Sequence variants of a minibinder against a xylose isomerase-like TIM barrel protein

The starting design was a helical minibinder of 93 residues, modelled with its third helix lying against the target, a xylose isomerase-like TIM barrel domain-containing protein from Bacillota.

Target sequence: MWKGGCDMEIGVFSKTYETSDLRDTYRRMTGQGIYHTQFNLANAGLATLPENIRDEDIEHIRKLTEEFGITIDAITGTFNMIDPDEEARRKGCGQLAVQCRIARELNIPVVTLCTGSKNPESKWKWHDDNLKRSSWDDLMRSTEAVLKYAEDNHVYLGVETEASNIVNTPARARKYLDTVGSPWLKIIMDGANLFRPRQVPDMKNVLSEAFDLLGGDIVLAHAKDFSLDGTLSFVAVGQGILDFPYYIGLLKKSGYDGALIMHGLSEQQVPESMRFLEGML

Starting binder sequence: MSKKIEELMIKLYDLVEEKFGMPKELGDLSALIKILLGAKTQEEFFYTATEFAYDVEDAIVFAKAKGLDTSEVEALVKELEKEAEKFEEEMKK

The predicted pose of the binder on its target:
């Protein structure tokens, strides 16, 4: 039995394909030789986080997923867990119940999360209130609510560090996991998300420290790249400066053997990014 | 604006250096002390102190991973956090 193996399959975030027709999504994906995905319901013509879902919609996804031989490695569940609007937080937590049920019925092992921001414009924009203890308390309350659904449905919640979010560093993520103490709360590793501009010259140490803290808790891995020209900009894997051989080496050393999901790229960039990664896997 | 907060930040810097080392983390902490000492508004002062405490807590995580004793630093950063909360309450009056 293959345990701790390092034969990572290449996958892609499904919104890389800009279509709301699921058959078209899967045709484009498999036409590029990709059979692993982090799935967003928008590619099936649904809301990303629906408030309810019909059995017919789940069955439609199941049938086409089987028809095209796709493995759904994760389903998008990101919402603003510390949204300054308390009603929006409650709504998002309720929508997560739906996501966890979908994941259970489709045998999807991971629902993806971010931790959010107090910025009222976007969960992807920093706000200094993210530094406040009250914002951390809001995160704890949202986490408690959504973990109940994950536990009931036997699905991992995978959290990503993100510079704009309240959990913006590996150390903060370690504190988050330890404070919550649930086996259902895990990490999505994305090497590009680990850096502020000042940390880039120390890249191997930044990567190694992140894996020292989080490597045992990885349930999904992303391949995203970045460039630095005064500011840090995300780019297609292979087009930036992330040390992918070192990053992939750390993934293998951690025992992670799931898919490596390409993120932050266009459909047209997928073939070149795949060739780049295949030379290293 | 608050001598107590200033004193706590300087004491924490010294304690992190003594107990953990961590020259990169100390560089970030010293920069925040400089910003705090030059702060021109109560809001700048408050968020600088809050960021300092946040960075100390990250240093604590790294120190725990290395098996170091973090108890004194933990106690002091909690004191700083309480003082920062008091400062924010006064600021909003």
């Amino acid at each position: 039995m293959w345990k701790g193996g390092c034969d990572m399959e290449i996958g892609v975030f499904s919104k890389t394909y800009e279509t709301s027709d699921l058959r078209d999504t899967y045709r484009r994906m498999t036409g590029q030789g990709i059979y692993h995905t982090q799935f967003n319901l928008a590619n099936a013509g649904l809301a990303t986080l629906p408030e309810n879902i019909r059995d017919e919609d789940i069955e439609h996804i199941r049938k086409l997923t089987e028809e095209f031989g796709i493995t759904i490695d994760a389903i998008t569940g990101t919402f603003n867990m510390i949204d300054p609007d308390e009603e929006a937080r409650r709504k998002g937590c309720g929508q997560l119940a739906v996501q966890c049920r979908i994941a259970r019925e489709l045998n999807i092992p991971v629902v993806t999360l971010c931790t959010g921001s107090k910025n009222p414009e976007s969960k992807w924009k920093w706000h200094d209130d993210n530094l406040k203890r009250s914002s951390w308390d809001d995160l704890m309350r949202s986490t408690e609510a959504v973990l109940k659904y994950a536990e009931d449905n036997h699905v991992y919640l995978g959290v990503e560090t993100e510079a704009s979010n309240i959990v913006n560093t590996p150390a903060r993520a370690r504190k988050y996991l330890d404070t919550v103490g649930s086996p259902w709360l895990k990490i999505i590793m994305d090497g590009a998300n680990l850096f502020r501009p000042r940390q880039v010259p120390d890249m191997k140490n930044v990567l190694s420290e992140a894996f020292d803290l989080l490597g045992g808790d990885i349930v999904l891995a992303h391949a995203k790249d970045f460039s630095l020209d005064g500011t840090l900009s995300f780019v297609a894997v292979g087009q930036g400066i992330l040390d992918f051989p070192y990053y992939i080496g750390l993934l293998k050393k951690s025992g992670y053997d799931g898919a490596l999901i390409m993120h932050g790229l266009s459909e047209q960039q997928v073939p070149e990014s795949m060739r780049f990664l295949e030379g290293m896997l | 604006m608050s001598k107590k907060i200033e004193e706590l930040m300087i004491k924490l810097y010294d304690l992190v250096e003594e107990k953990f080392g961590m020259p990169k983390e100390l560089g970030d902490l010293s920069a925040l002390i400089k910003i705090l000492l030059g702060a021109k508004t109560q809001e700048e002062f408050f968020y600088t102190a809050t960021e300092f405490a946040y960075d100390v807590e990250d240093a604590i995580v790294f120190a725990k991973a290395k098996g170091l004793d973090t108890s004194e630093v933990e106690a002091l950063v909690k004191e700083l956090e309480k003082e920062a909360e008091k400062f924010e309450e006064e600021m909003k009056k």

Early in helix 3, binder residues Phe46, Tyr47 and Thr50 met the target segment from Asp128 to Lys132. Further along, binder Tyr54, Glu57 and Asp58 gathered around target Arg172, while binder Val61 and Phe62 rested against target Ala171 and Leu213. Salt bridges on the flanks joined binder Lys24 (helix 2) to target Asp202 and binder Glu88 (helix 4) to target Lys132.

All structures and outcomes described here were computed, from predicted complexes assessed at their interface, and none was measured. Each variant was made from, and compared with, the best design up to that point, called the parent sequence.

(1) With leucine in place of Asp58 in binder helix 3, the complex was predicted to be more loosely bound. The aspartate had formed a salt bridge with target Arg172, hydrogen-bonded to Thr169 and rested against Ala171. The variant could not be placed reliably on the target. Leucine is similar in shape but has neither charge nor side-chain hydrogen bonding, which probably made it a poor match for this polar site.

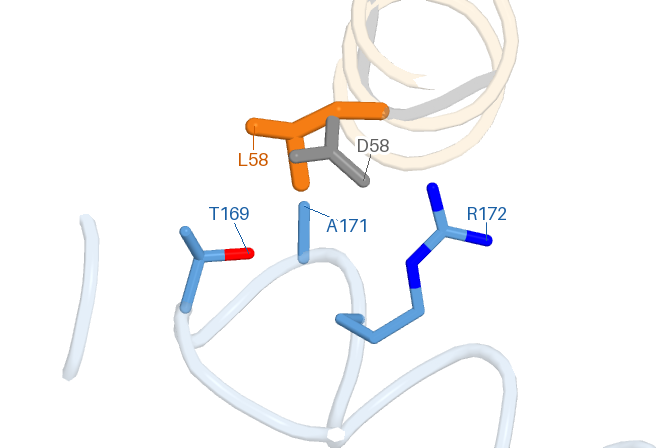
Leucine (orange) in place of binder Asp58 (gray), laid onto the parent pose, with target Thr169, Ala171 and Arg172 (blue). Only one of the repeated predictions is pictured each time, with dashes for its possible hydrogen bonds; some don't hold up in repeat predictions, and the text doesn't count them.

(2) For the variant with lysine in place of Tyr47 in helix 3, predicted affinity declined sharply. The tyrosine had lain against target Asp128 and hydrogen-bonded to Asp129, whereas the lysine variant had no well-defined binding mode. Although a positive charge might seem suited to these aspartates, it apparently could not replace a rigid ring bearing a hydroxyl group.

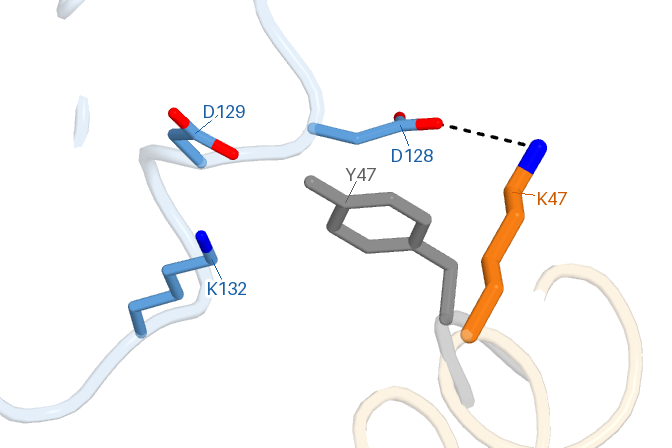
Lysine in place of binder Tyr47, with target Asp128, Asp129 and Lys132.

(3) Tryptophan in place of Glu85 in helix 4 reduced modelled target engagement relative to the parent sequence. The glutamate had only grazed target Arg133, yet the variant's position on the target became uncertain. So light a contact explains little, although the loss of negative charge near the arginine, or the added bulk, may have mattered.

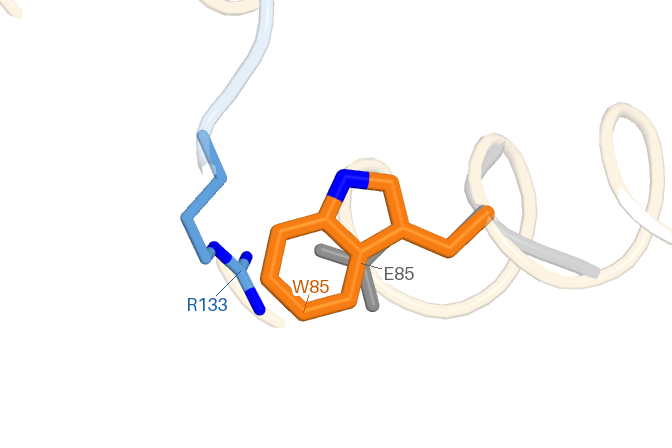
Tryptophan in place of binder Glu85, laid onto the parent pose, with target Arg133.

(4) With lysine in place of Glu85, the modelled complex seemed more loosely bound. No dependable pose emerged. The mutation reversed the charge beside target Arg133, so repulsion between the basic side chains was a plausible cause.

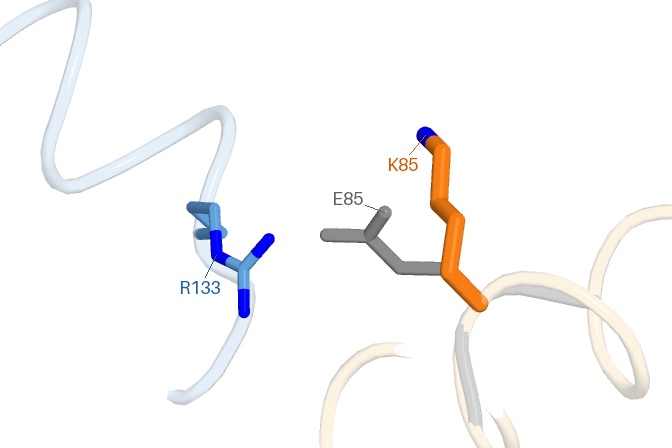
Lysine in place of binder Glu85, superimposed on the parent pose, with target Arg133.

(5) For the variant with glutamate in place of Phe46 in helix 3, computed affinity declined. The phenyl ring had leaned on target Lys132, and without it the docking was poorly defined. Glutamate could in principle pair with a lysine, but the result suggested that this position was better used to cover the lysine's hydrocarbon stem.

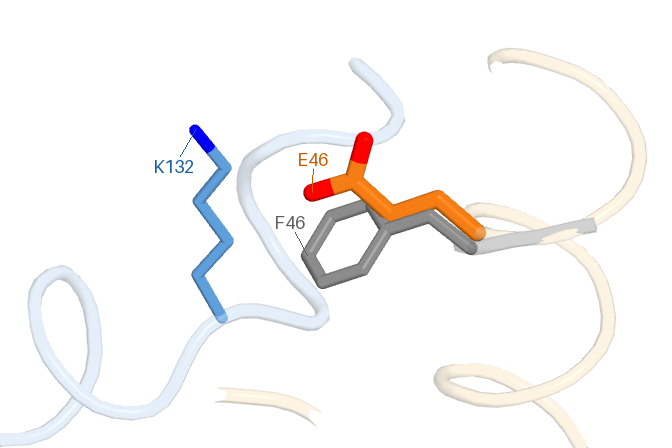
Glutamate in place of binder Phe46, laid onto the parent pose, with target Lys132.

(6) Aspartate in place of Glu85 left predicted target engagement comparable to that of the parent sequence. The glancing contact with target Arg133 became a salt bridge, and binder Glu81 also settled against that arginine, but binder Thr50 lost its contact with target Leu131. These changes may have offset each other, and keeping the negative charge appeared sufficient here. The starting design remained the parent sequence.

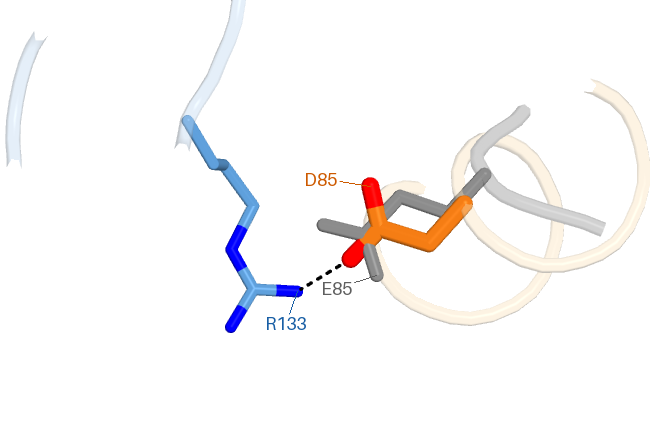
Aspartate in place of binder Glu85, with target Arg133.

(7) With tyrosine in place of Glu88 in helix 4, the complex was expected to be more loosely bound. The glutamate had formed a salt bridge with target Lys132, and the variant gave no trustworthy pose. An uncharged ring presumably could not make up for that electrostatic pairing.

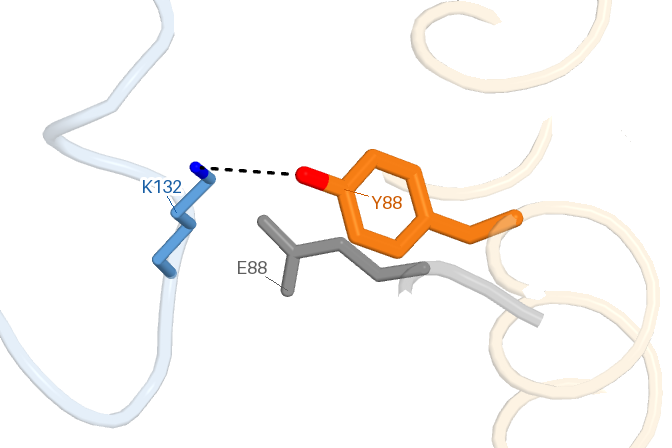
Tyrosine in place of binder Glu88, with target Lys132.

(8) For the variant with valine in place of Tyr54 in helix 3, predicted affinity fell steeply. The tyrosine had packed against target Leu131 and Arg172 and hydrogen-bonded to Asn168 and the backbone of Ile166, while its own backbone bonded to Arg172. The variant could not be positioned with confidence. Valine has no polar side-chain group, and its branching close to the backbone is unfavorable in helices; either feature could have contributed.

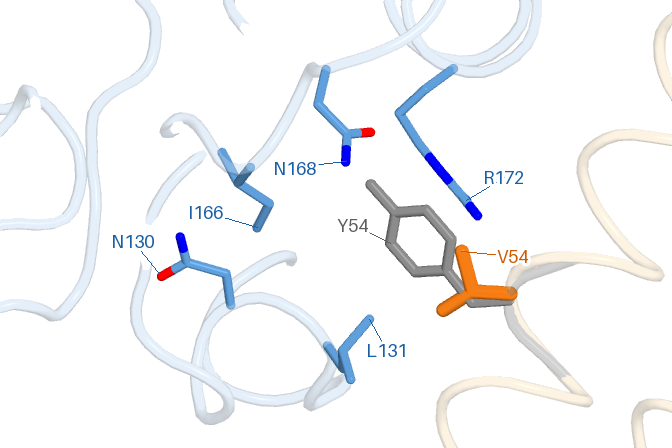
Valine in place of binder Tyr54, laid onto the parent pose, with target Asn130, Leu131, Ile166, Asn168 and Arg172.

(9) Leucine in place of Thr50 in helix 3 greatly improved modelled target engagement. The threonine had contacted target Leu131, whereas the leucine reached both Leu131 and Lys132. Elsewhere, binder Lys24 gained a salt bridge with target Glu209. The longer, nonpolar side chain probably covered the target's leucine and lysine stem more fully, and leucine also suits a helix better than threonine. This variant became the parent sequence.

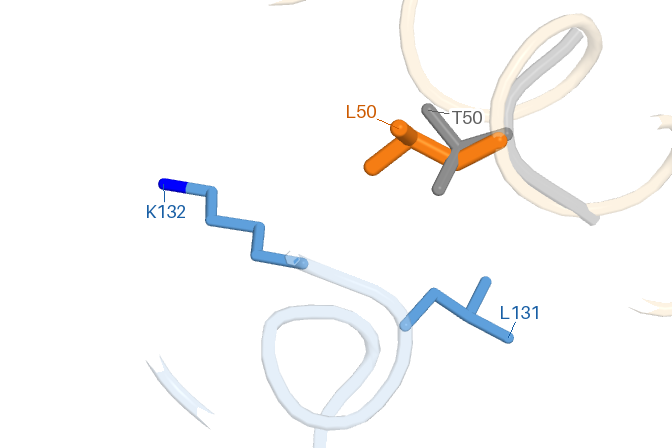
Leucine in place of binder Thr50, with target Leu131 and Lys132.

(10) With tyrosine in place of Val61 in helix 3, the predicted complex seemed more loosely bound. The valine had nestled among target Ala171, Arg174 and Leu213. The tyrosine stayed in touch with Ala171 and Arg174 but exchanged Leu213 for Lys175, suggesting that the ring was too large to take up valine's place against the hydrophobic leucine.

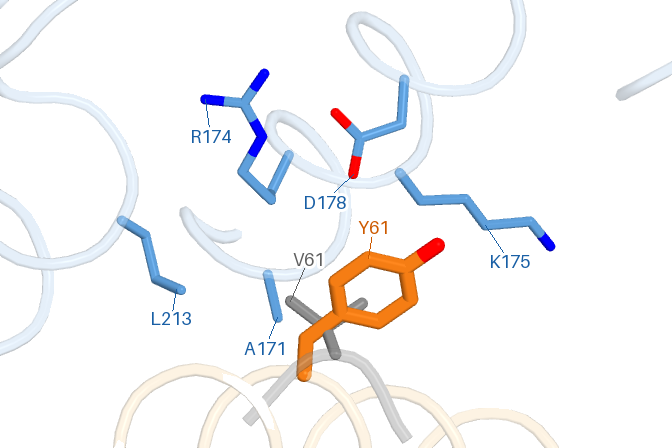
Tyrosine in place of binder Val61, with target Ala171, Arg174, Lys175, Asp178 and Leu213.

(11) For the variant with alanine in place of Val61, computed affinity declined. Alanine still met target Ala171 but fell short of Arg174 and Leu213. Binder Glu57 also lost its salt bridge with target Arg172, and binder Phe62 its contact with target Ala171. Together with the tyrosine result, this pointed to a site suited to a nonpolar side chain of intermediate size.

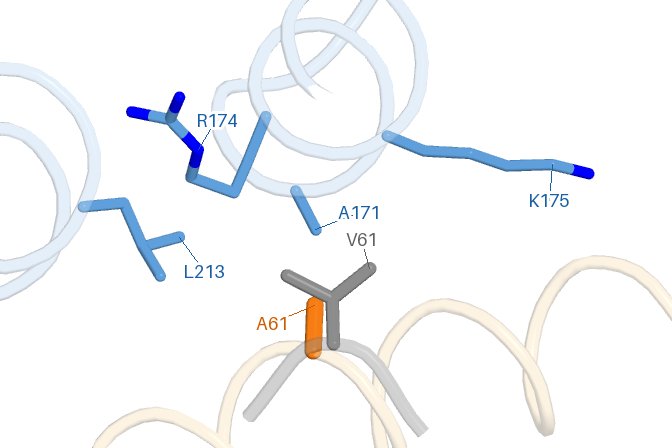
Alanine in place of binder Val61, with target Ala171, Arg174, Lys175 and Leu213.

(12) Glutamine in place of Glu88 reduced predicted target engagement relative to the parent sequence. The salt bridge with target Lys132 gave way to a marginal contact. Because glutamine nearly matches glutamate in size and shape, this comparison implicated the negative charge more directly than the tyrosine mutation had.

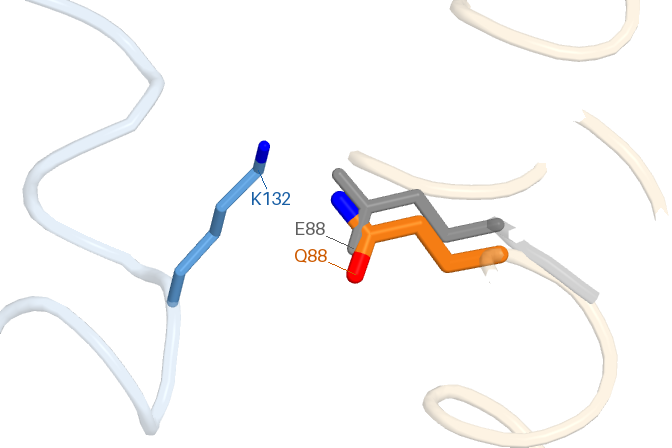
Glutamine in place of binder Glu88, with target Lys132.

(13) With isoleucine in place of Leu50, the complex was computed to be more loosely bound. Both isomers lay against target Leu131 and Lys132, so the contacts did not explain the difference. Isoleucine, like the original threonine, branches at the beta carbon, which may have suited this helical position less well. Leucine was retained.

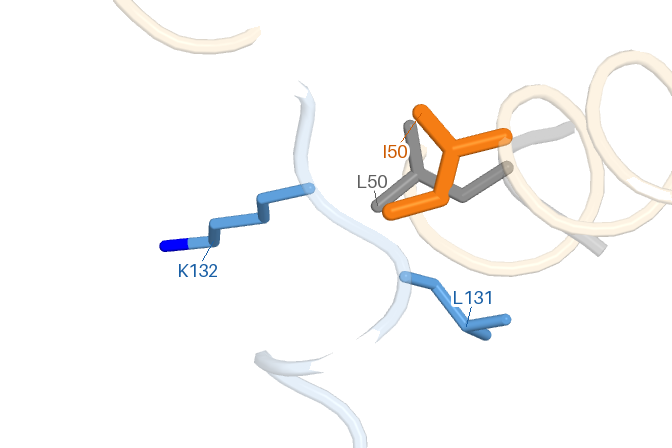
Isoleucine in place of binder Leu50, with target Leu131 and Lys132.

(14) For the variant with asparagine in place of Tyr54, predicted affinity improved. Asparagine preserved the packing against target Leu131 and Arg172 and the bond from its own backbone to Arg172, but hydrogen-bonded to the backbone of Leu131 instead of to Asn168. Binder Lys24 switched its salt bridge from target Glu209 to Asp202, and binder Glu57 lost its pairing with target Arg172 and Lys175. Set beside the valine result, this suggested that hydrogen bonding mattered more here than aromatic bulk. The mutation was carried forward.

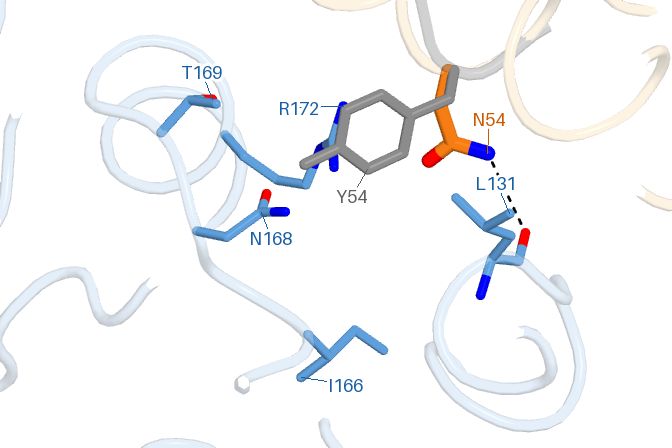
Asparagine in place of binder Tyr54, with target Leu131, Ile166, Asn168, Thr169 and Arg172.

(15) Glutamate in place of Gly27 in helix 2 improved computed target engagement. The glycine had made no consistent contact, and the glutamate only brushed target Arg198. Around target Arg172, binder Asp55 gained a salt bridge and binder Asp58 gained packing, while the backbone hydrogen bond from binder Asn54 was lost. The direct contact seemed too slight to explain the gain, which may have reflected longer-range attraction, a steadier helix or these indirect shifts. This variant became the parent sequence.

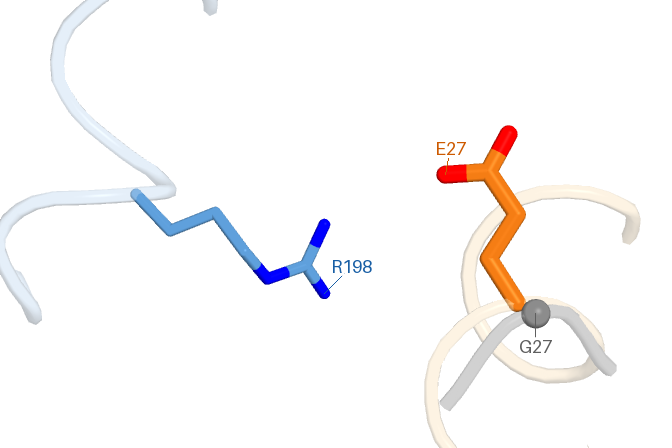
Glutamate in place of binder Gly27, with target Arg198.

(16) With phenylalanine in place of Glu81 in helix 4, the modelled complex seemed more tightly bound. The glutamate had lacked a stable partner on the target, whereas the ring lay against target Arg133. Aromatic rings pack well against arginine, and this probably outweighed the packing lost between binder Tyr47 and target Lys132 and between binder Asn54 and target Arg172. The mutation was kept.

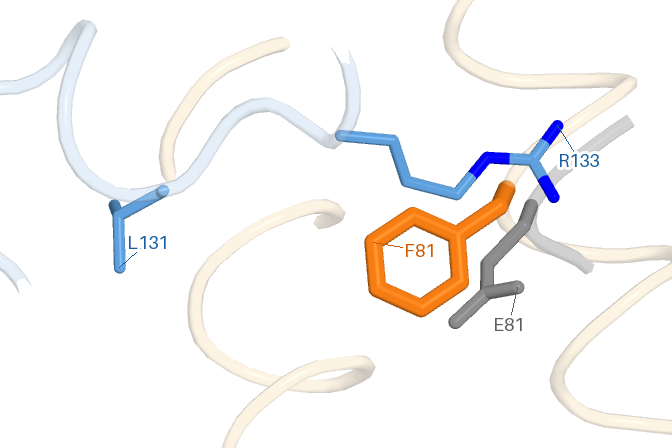
Phenylalanine in place of binder Glu81, with target Leu131 and Arg133.

(17) For the variant with glutamine in place of Phe81, predicted affinity declined. The contact with target Arg133 disappeared. Binder Tyr47 regained contact with target Lys132 and binder Glu51 met target Leu131, but binder Glu25 approached the like charge of target Glu209. The result supported the inference that a ring served this position better than a flexible polar side chain, and phenylalanine was retained.

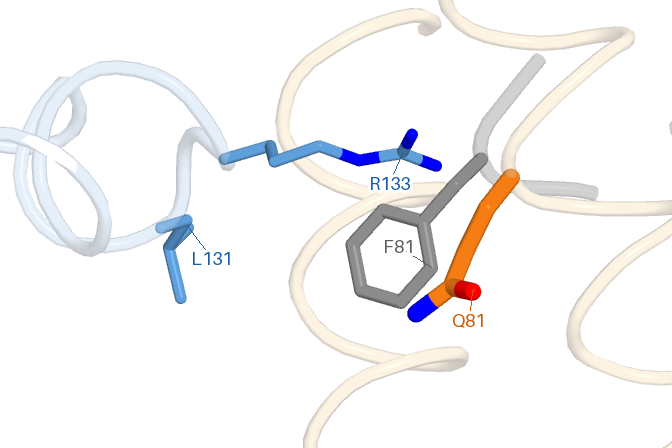
Glutamine in place of binder Phe81, with target Leu131 and Arg133.

The best design overall was variant 16, which was predicted to bind far better than the starting design and had a confidently modelled interface. It carried glutamate in place of Gly27, leucine in place of Thr50, asparagine in place of Tyr54 and phenylalanine in place of Glu81.

Final binder sequence: MSKKIEELMIKLYDLVEEKFGMPKELEDLSALIKILLGAKTQEEFFYTALEFANDVEDAIVFAKAKGLDTSEVEALVKELFKEAEKFEEEMKK

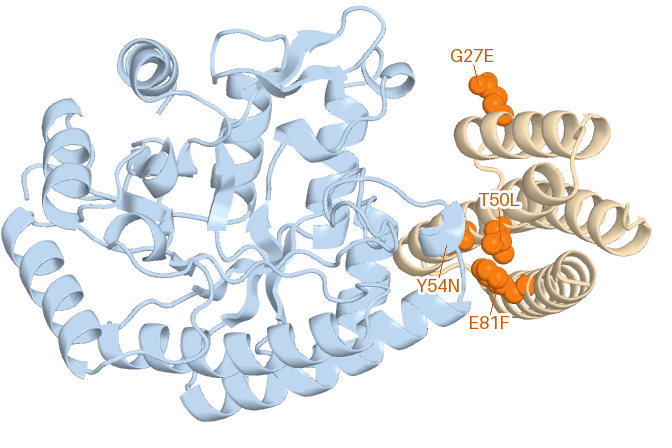
The whole final complex, with the target in pale blue, the binder in pale orange and the side chains that differ from the start as orange spheres.

Taken together, the predictions favored an interface carried by binder helix 3. Its early turns were best served by aromatic residues at positions 46 and 47, against target Lys132, Asp128 and Asp129, and by leucine at 50, over target Leu131 and Lys132, which gave the largest predicted gain. The middle called for polar groups: a compact hydrogen-bonding residue at 54, facing the backbone of target Leu131, and aspartate at 58, facing target Thr169 and Arg172. Beyond these, a medium-sized nonpolar residue at 61 suited target Ala171 and Leu213, alongside binder Phe62, which was not varied.

On the flanks, the predictions favored meeting the target's basic residues with acids or a ring: phenylalanine at 81 and either acid at 85 for Arg133, glutamate at 88 for Lys132, and glutamate at 27 near Arg198, with which binder Asp28 formed a salt bridge in the final model. They disfavored trading the rings at 46 and 47 for seemingly complementary charges, removing the negative charge at 58, 85 or 88, placing beta-branched residues at 50 or 54, and making position 61 as small as alanine or as large as tyrosine.